Researcher: The target is a 2Fe-2S ferredoxin: MPKITVLPHTTLCPEGAVIDNAPEGKTVLDVLLDHDIEVDHACEKSCACTTCHVIIRKGFDSLEEPTELEEDLLDQAWGLEADSRLSCQAVVAGEDLIVEIPKYTINHAREEH

The starting minibinder is: PPHHSRYLSNEQLRAMIVRIFETIRLVKQRRMSLEEAREIRRELQRLADEYGYTGAEGRRLDKQVKRQLERLQRIIEAAAQ

In silico complex, binder last:
Amino acid sequence: MPKITVLPHTTLCPEGAVIDNAPEGKTVLDVLLDHDIEVDHACEKSCACTTCHVIIRKGFDSLEEPTELEEDLLDQAWGLEADSRLSCQAVVAGEDLIVEIPKYTINHAREEH
Amino acid sequence: PPHHSRYLSNEQLRAMIVRIFETIRLVKQRRMSLEEAREIRRELQRLADEYGYTGAEGRRLDKQVKRQLERLQRIIEAAAQ
Repeated sequence: MPKITVLPHTTLCPEGAVIDNAPEGKTVLDVLLDHDIEVDHACEKSCACTTCHVIIRKGFDSLEEPTELEEDLLDQAWGLEADSRLSCQAVVAGEDLIVEIPKYTINHAREEH
Repeated sequence: PPHHSRYLSNEQLRAMIVRIFETIRLVKQRRMSLEEAREIRRELQRLADEYGYTGAEGRRLDKQVKRQLERLQRIIEAAAQ
């Protein structure tokens, strides 16, 4: 099973976390939530907001490419980087991941959808 | 020698990707003219075509640059209709 390493985040996991057995086929968001790392997900994982935004520091190439819908939402994310994904859409595959949770997010759920 | 080719660093490739994302956002918000967006797309496309990359990470970033340039072109075309 792949390992997910979560980098330190001031409020969600101040010392970071290591998840030794992330099941393939689960979303990155679901794995983090299952381990009490409460990443925001204002649109209930429906790919309609950017609150579940994470940055994949290692293992980015093991993930399926984002859909055009995910990319359209990512364009509006605070702190967007080349390795940004929506964790509700990023499905754990065969390689280990290093995940960073941004310090801030912009909640766009109030926008027309 | 193998280092005579012009190459973009991984940091430069990442900066190009971010620049494309920002351009797309500004076009969608109607805060950048389509002519300026076309100029940005053309210049970044030229760099991507003329410069190489190094290593597996560079190959991934180069692929992402090219995909995002295609996406920007489609967004410009849609906005022009």

Where do they meet?

Modeller: At an acidic patch of helix and loop. Binder helix 1 lies against target Asp72, Asp75, Gln76 and the loop from Leu80 to Asp83. Helix 3 faces a series of target carboxylates, including Asp61, Glu65, Glu68 and Glu71. All structures and binding outcomes here are computed, not measured. Each round is compared with the parent, the best design so far.

Researcher: Might the R60M+R74I variant bind more poorly?

Modeller: Yes, far poorer binding is expected. On binder helix 3, Arg60 forms a salt bridge with target Asp61, and Arg74 with target Glu68. Neither hydrophobic replacement can pair with an acid, a likely cause, though the variant has no reliable placement and the two effects cannot be separated.

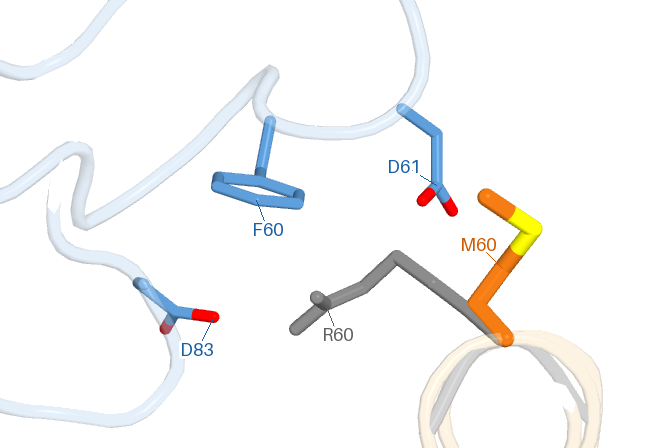
R60M overlaid on the parent's pose, with the old side chain gray, the new one orange, and target Phe60, Asp61 and Asp83 blue. Dashes in these pictures mark polar contacts in a single prediction; a bond that most other predictions lack is treated as absent in the text.

Researcher: Is the effect of R25E on affinity positive, negative or null?

Modeller: Negative, in the prediction. Binder Arg25, on helix 1, rests against target Gln76. How the variant docks is uncertain, but nearby target Asp72 and Asp75 could repel a glutamate.

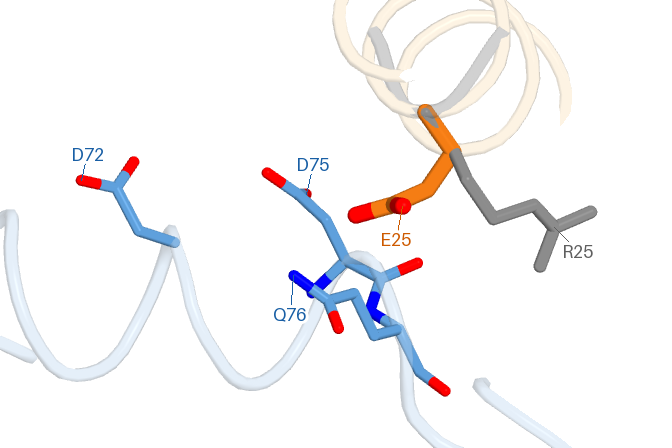
R25E overlaid on the parent's pose, with target Asp72, Asp75 and Gln76.

Researcher: How does Q68D compare with the parent?

Modeller: It is predicted to underperform. Binder Gln68, on helix 3, hydrogen-bonds to target Glu71. Aspartate cannot donate that bond and brings a like charge, a plausible explanation, although its own contacts are unresolved.

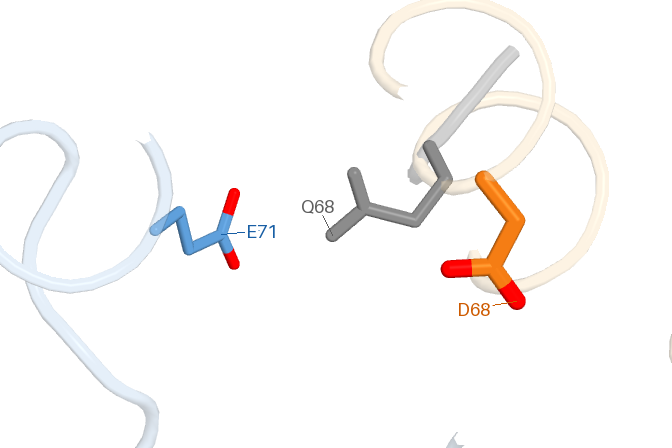
Q68D beside target Glu71.

Researcher: What does F21R+K28R do to affinity?

Modeller: It raises predicted affinity, and both helix 1 substitutions carry forward. Binder Phe21 only leans on target Leu80. Arg21 keeps that contact, adds salt bridges to target Glu71 and Asp75, and hydrogen-bonds to the Glu71 backbone. Binder Arg28 retains lysine's bridges to target Asp72 and Asp75 and also nestles against Asp72. Meanwhile, binder Arg71 trades a bridge with target Glu71 for one with Glu68. This round alone cannot divide the credit.

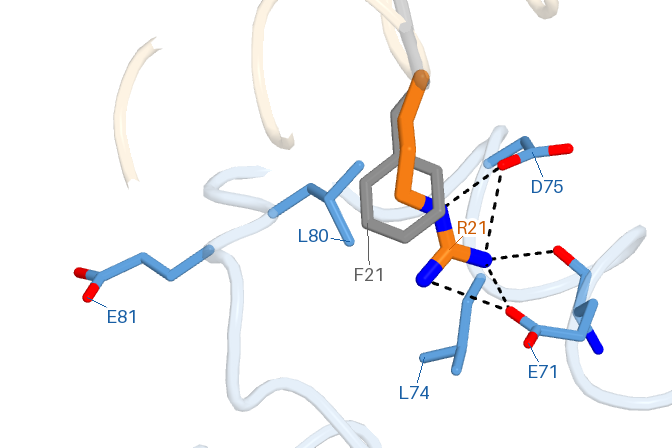
F21R among target Glu71, Asp75 and Leu80.

Researcher: Does E35R raise, lower or preserve binding?

Modeller: It preserves predicted binding, and the parent stays. Binder position 35 is on helix 2, where neither side chain makes lasting contact with the target. Extra positive charge seems to offer little this far from the acids.

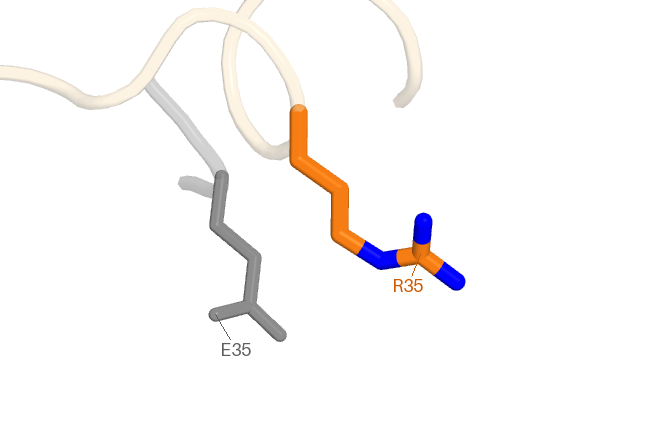
E35R, with no target residue close enough to draw.

Researcher: Would ordering R14H give me a better binder?

Modeller: No, a worse one is predicted. Binder Arg14, on helix 1, touches target Ala82 and pairs with Asp83. The shorter, mostly neutral histidine keeps only the Ala82 contact. Binder Glu57 also ends up near target Asp83, so repulsion may compound the lost bridge.

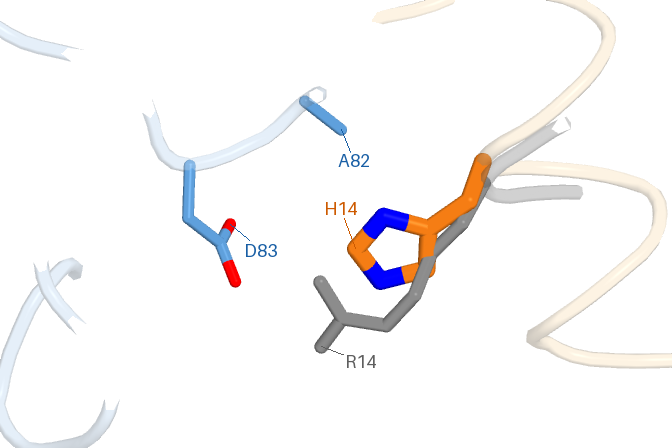
R14H beside target Ala82 and Asp83.

Researcher: Might the reversion R21F bind more poorly?

Modeller: Yes, poorer binding is expected. Phenylalanine still covers target Leu80 but gives up the polar bonds to Glu71 and Asp75. Other contacts shift too, with binder Arg60 and Arg71 losing bridges to target Asp83 and Glu68, respectively. Because binder Arg28 remains, this comparison shows that Arg21 makes its own contribution.

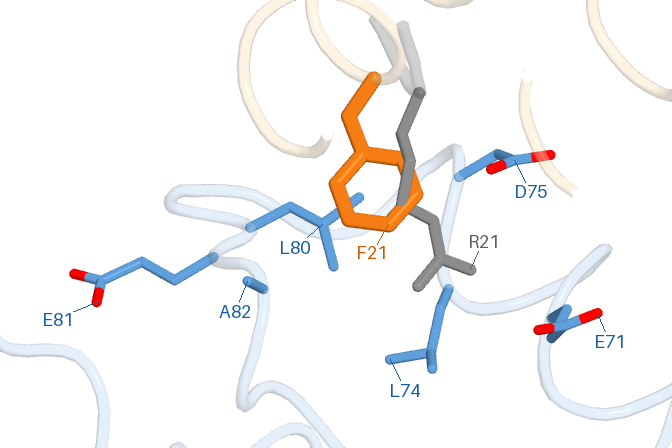
R21F among target Glu71, Asp75 and Leu80.

Researcher: Is the effect of Q64Y+R71H positive, negative or null?

Modeller: Negative for predicted affinity. On helix 3, binder Gln64 hydrogen-bonds to the backbone of target Ala82, whereas tyrosine merely rests against that residue. Binder Arg71 bridges target Glu68, Asp72 and Asp75. Histidine touches target Glu71 and Asp72 and hydrogen-bonds to Asp75, but forms no salt bridge. Some helix 1 contacts also disappear, and either substitution could be responsible.

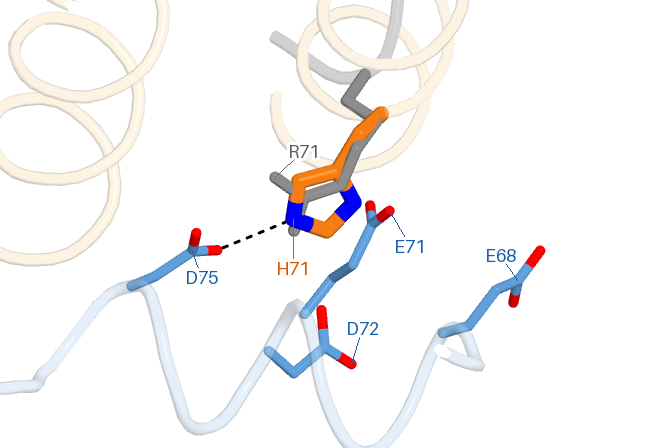
R71H among target Glu68, Glu71, Asp72 and Asp75.

Researcher: Evaluate R14E+Q29N against the parent.

Modeller: It is predicted to fall far short. Both sit on helix 1, where binder Gln29 has no steady partner and Arg14 pairs with target Asp83. Putting an acid opposite that aspartate is the likelier cause, but the substitutions come together and the variant's bound arrangement is uncertain.

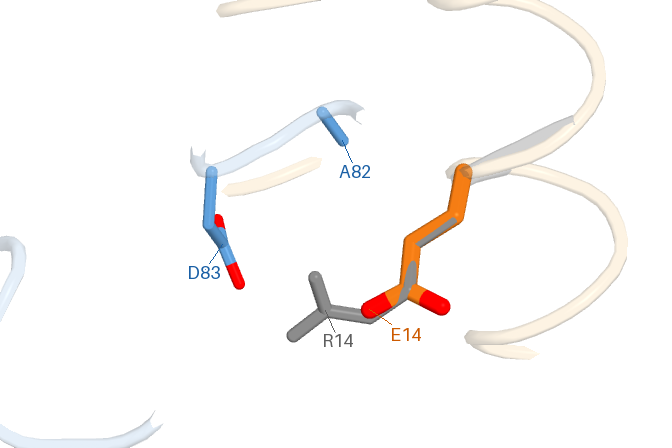
R14E overlaid on the parent's pose, with target Ala82 and Asp83.

Researcher: What does R21Y do to affinity?

Modeller: It reduces predicted affinity. Tyrosine could in principle cover target Leu80 and donate a hydrogen bond, though its contacts cannot be assigned with confidence. Like phenylalanine, it lacks the charge that arginine offers target Glu71 and Asp75.

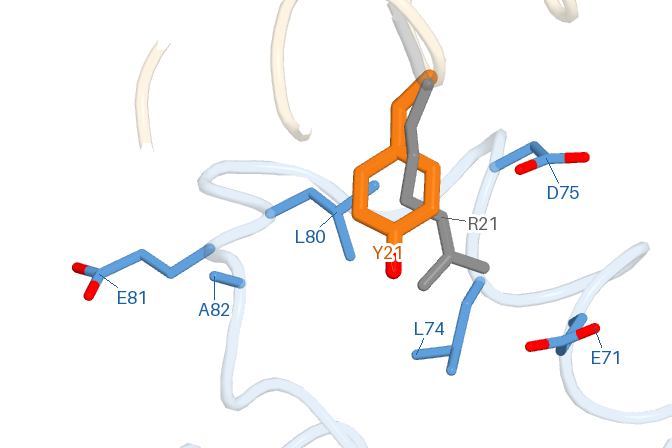
R21Y near target Glu71, Asp75 and Leu80.

Researcher: Does R21E raise, lower or preserve binding?

Modeller: It lowers predicted binding sharply. No dependable complex emerges, but glutamate would face the same target acids that binder Arg21 pairs with. The series fits an electrostatic reading: positive does best here, neutral aromatics worse, and negative worst.

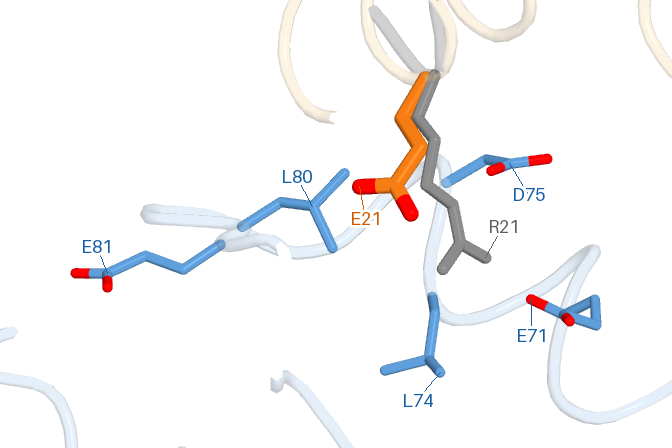
R21E overlaid on the parent's pose, with target Glu71, Asp75 and Leu80.

Researcher: Would Q64V+R74W give me a better binder?

Modeller: No, a much worse one is predicted. Valine cannot make binder Gln64's hydrogen bond to target Ala82, and its branching suits helices poorly. Tryptophan cannot replace binder Arg74's bridge to target Glu68. Any of these might matter, as the variant's docking is unresolved.

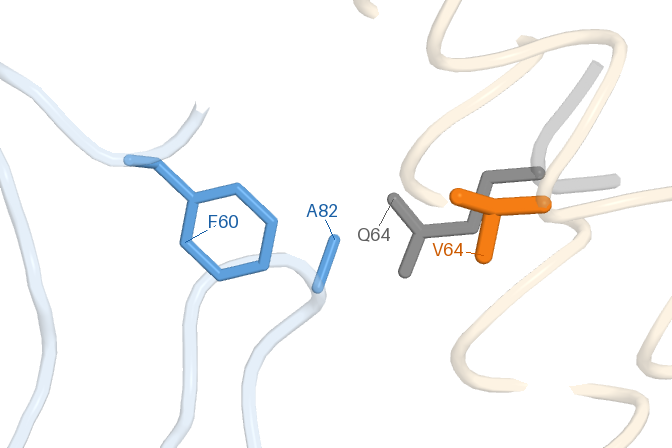
Q64V beside target Phe60 and Ala82.

Researcher: Might I17M+R71I bind more poorly?

Modeller: Yes, far poorer binding is expected. Binder Ile17, on helix 1, sits against target Ala82, while binder Arg71 engages target Glu68, Asp72 and Asp75. Isoleucine at 71 would offer those acids no partner. Still, the new contacts are unknown, and methionine may share the blame.

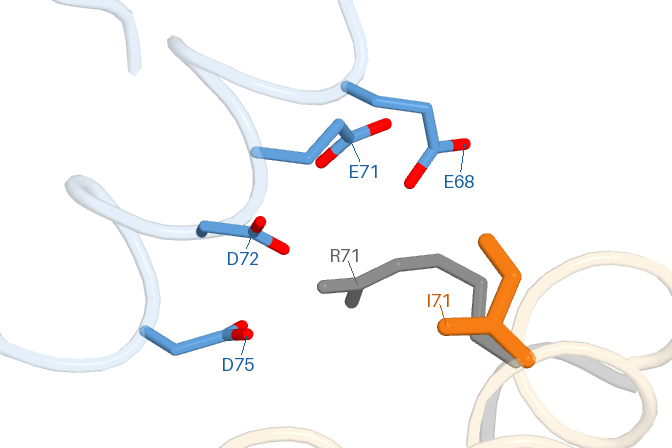
R71I overlaid on the parent's pose, with target Glu68, Glu71, Asp72 and Asp75.

Researcher: Is the effect of E22I positive, negative or null?

Modeller: Positive for predicted affinity, so this becomes the parent. Neither residue at this helix 1 position steadily touches the target, so direct contacts do not explain the gain. However, binder Arg25, a turn away, gains hydrogen bonds to the backbone of target Asp75 and Ala77. Removing the glutamate may free that arginine, or ease repulsion from the acidic surface.

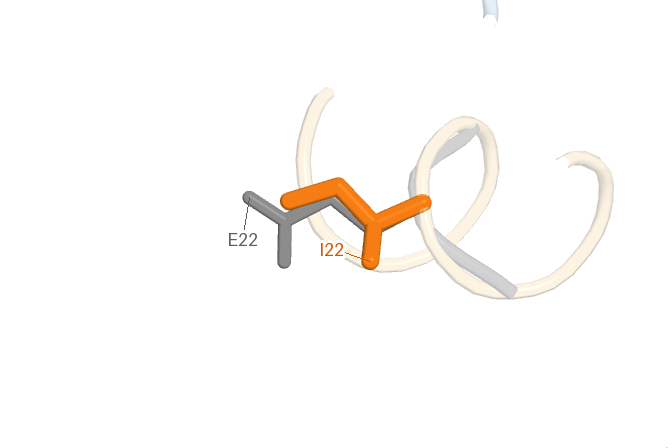
E22I, with no target residue within drawing range.

Researcher: How does R25N compare with this parent?

Modeller: It is predicted to underperform badly. Binder Arg25 reaches the target backbone and lies along Gln76, whereas asparagine only grazes Asp75 and Gln76. Binder Arg21, Ile24 and Arg71 lose contacts as well. Taken with R25E, this suggests the position needs a long, positive hydrogen-bond donor.

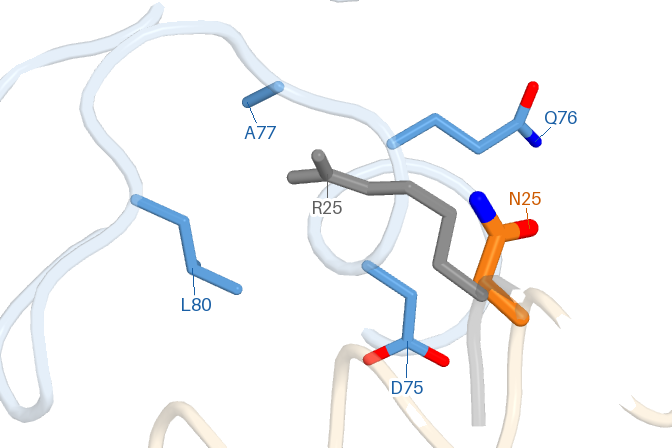
R25N near target Asp75, Gln76 and Ala77.

Researcher: What does R28H+R60Y do to affinity?

Modeller: It leaves predicted affinity about the same, and is not carried forward. Binder Arg28's bridge to target Asp72 gives way to a glancing histidine contact. Binder Tyr60 still lies against target Phe60 and Asp61 but lacks arginine's bridges to Asp61 and Asp83. Those bridges may be dispensable, or the ring's packing may offset their loss.

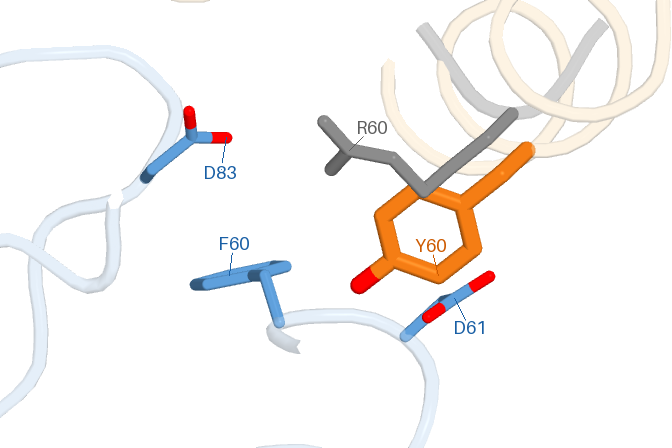
R60Y beside target Phe60, Asp61 and Asp83.

Researcher: Does Q64R raise, lower or preserve binding?

Modeller: It raises predicted binding and is kept. In this parent, binder Gln64 simply rests on target Phe60. Arginine retains that contact, hydrogen-bonds to the backbone of target Ala82 and pairs with Asp83. Binder Arg60 lets go of target Phe60 and Asp83, so position 64 may be the better place from which to reach them.

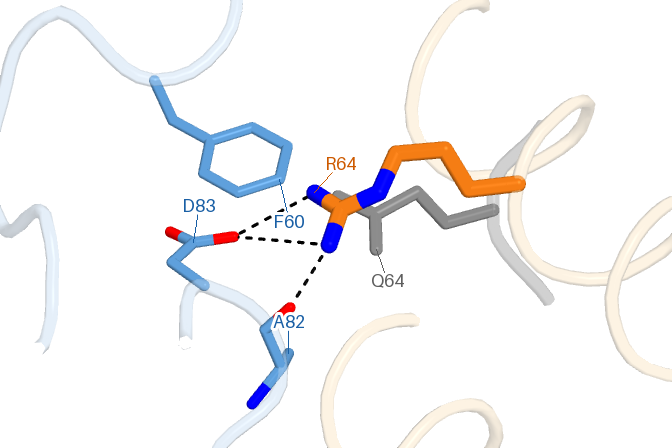
Q64R among target Phe60, Ala82 and Asp83.

Researcher: Which design is best overall?

Modeller: The one carrying F21R+E22I+K28R+Q64R, which has a confidently modelled interface and is predicted to bind far better than the start: PPHHSRYLSNEQLRAMIVRIRITIRLVRQRRMSLEEAREIRRELQRLADEYGYTGAEGRRLDKRVKRQLERLQRIIEAAAQ

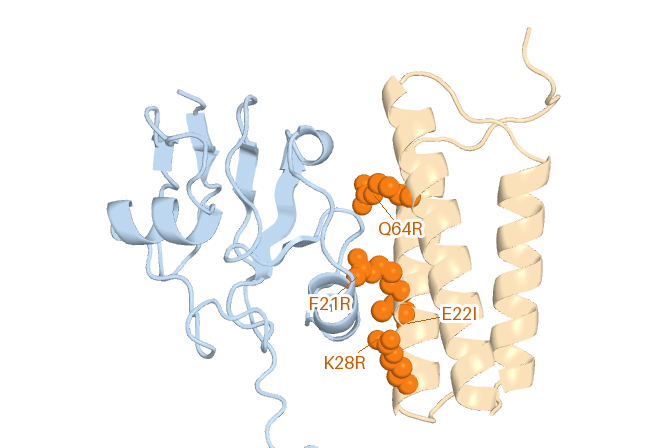
The final complex, with the target pale blue, the binder pale orange, and side chains that differ from the start as orange spheres.

Researcher: What does this target want from a binder?

Modeller: The predictions favor arginines placed where the long stem can pack while the charged tip meets acids or backbone. On binder helix 1, that means Arg14 for target Ala82 and Asp83, Arg21 for target Glu71, Asp75 and Leu80, and Arg25 for the target backbone at Asp75 and Ala77. Binder Ile17, Val18 and Ile24 supply packing, and isoleucine is preferred to glutamate at 22.

On helix 3, they favor binder Arg64 for target Phe60, Ala82 and Asp83, and binder Gln68 as a donor to target Glu71. Binder Arg71 and Arg74 look worth keeping opposite the acidic helix, though each is changed only alongside another residue. Binder Arg67 bridges target Glu65 but is untested, while positions 28 and 60 tolerate histidine and tyrosine together.

The predictions argue against acids at binder positions 21, 25, 68 and probably 14, and against shorter or neutral replacements for the central arginines. Positive charge appears to help where it has a specific partner, and adding it at position 35, away from the interface, brings no predicted gain.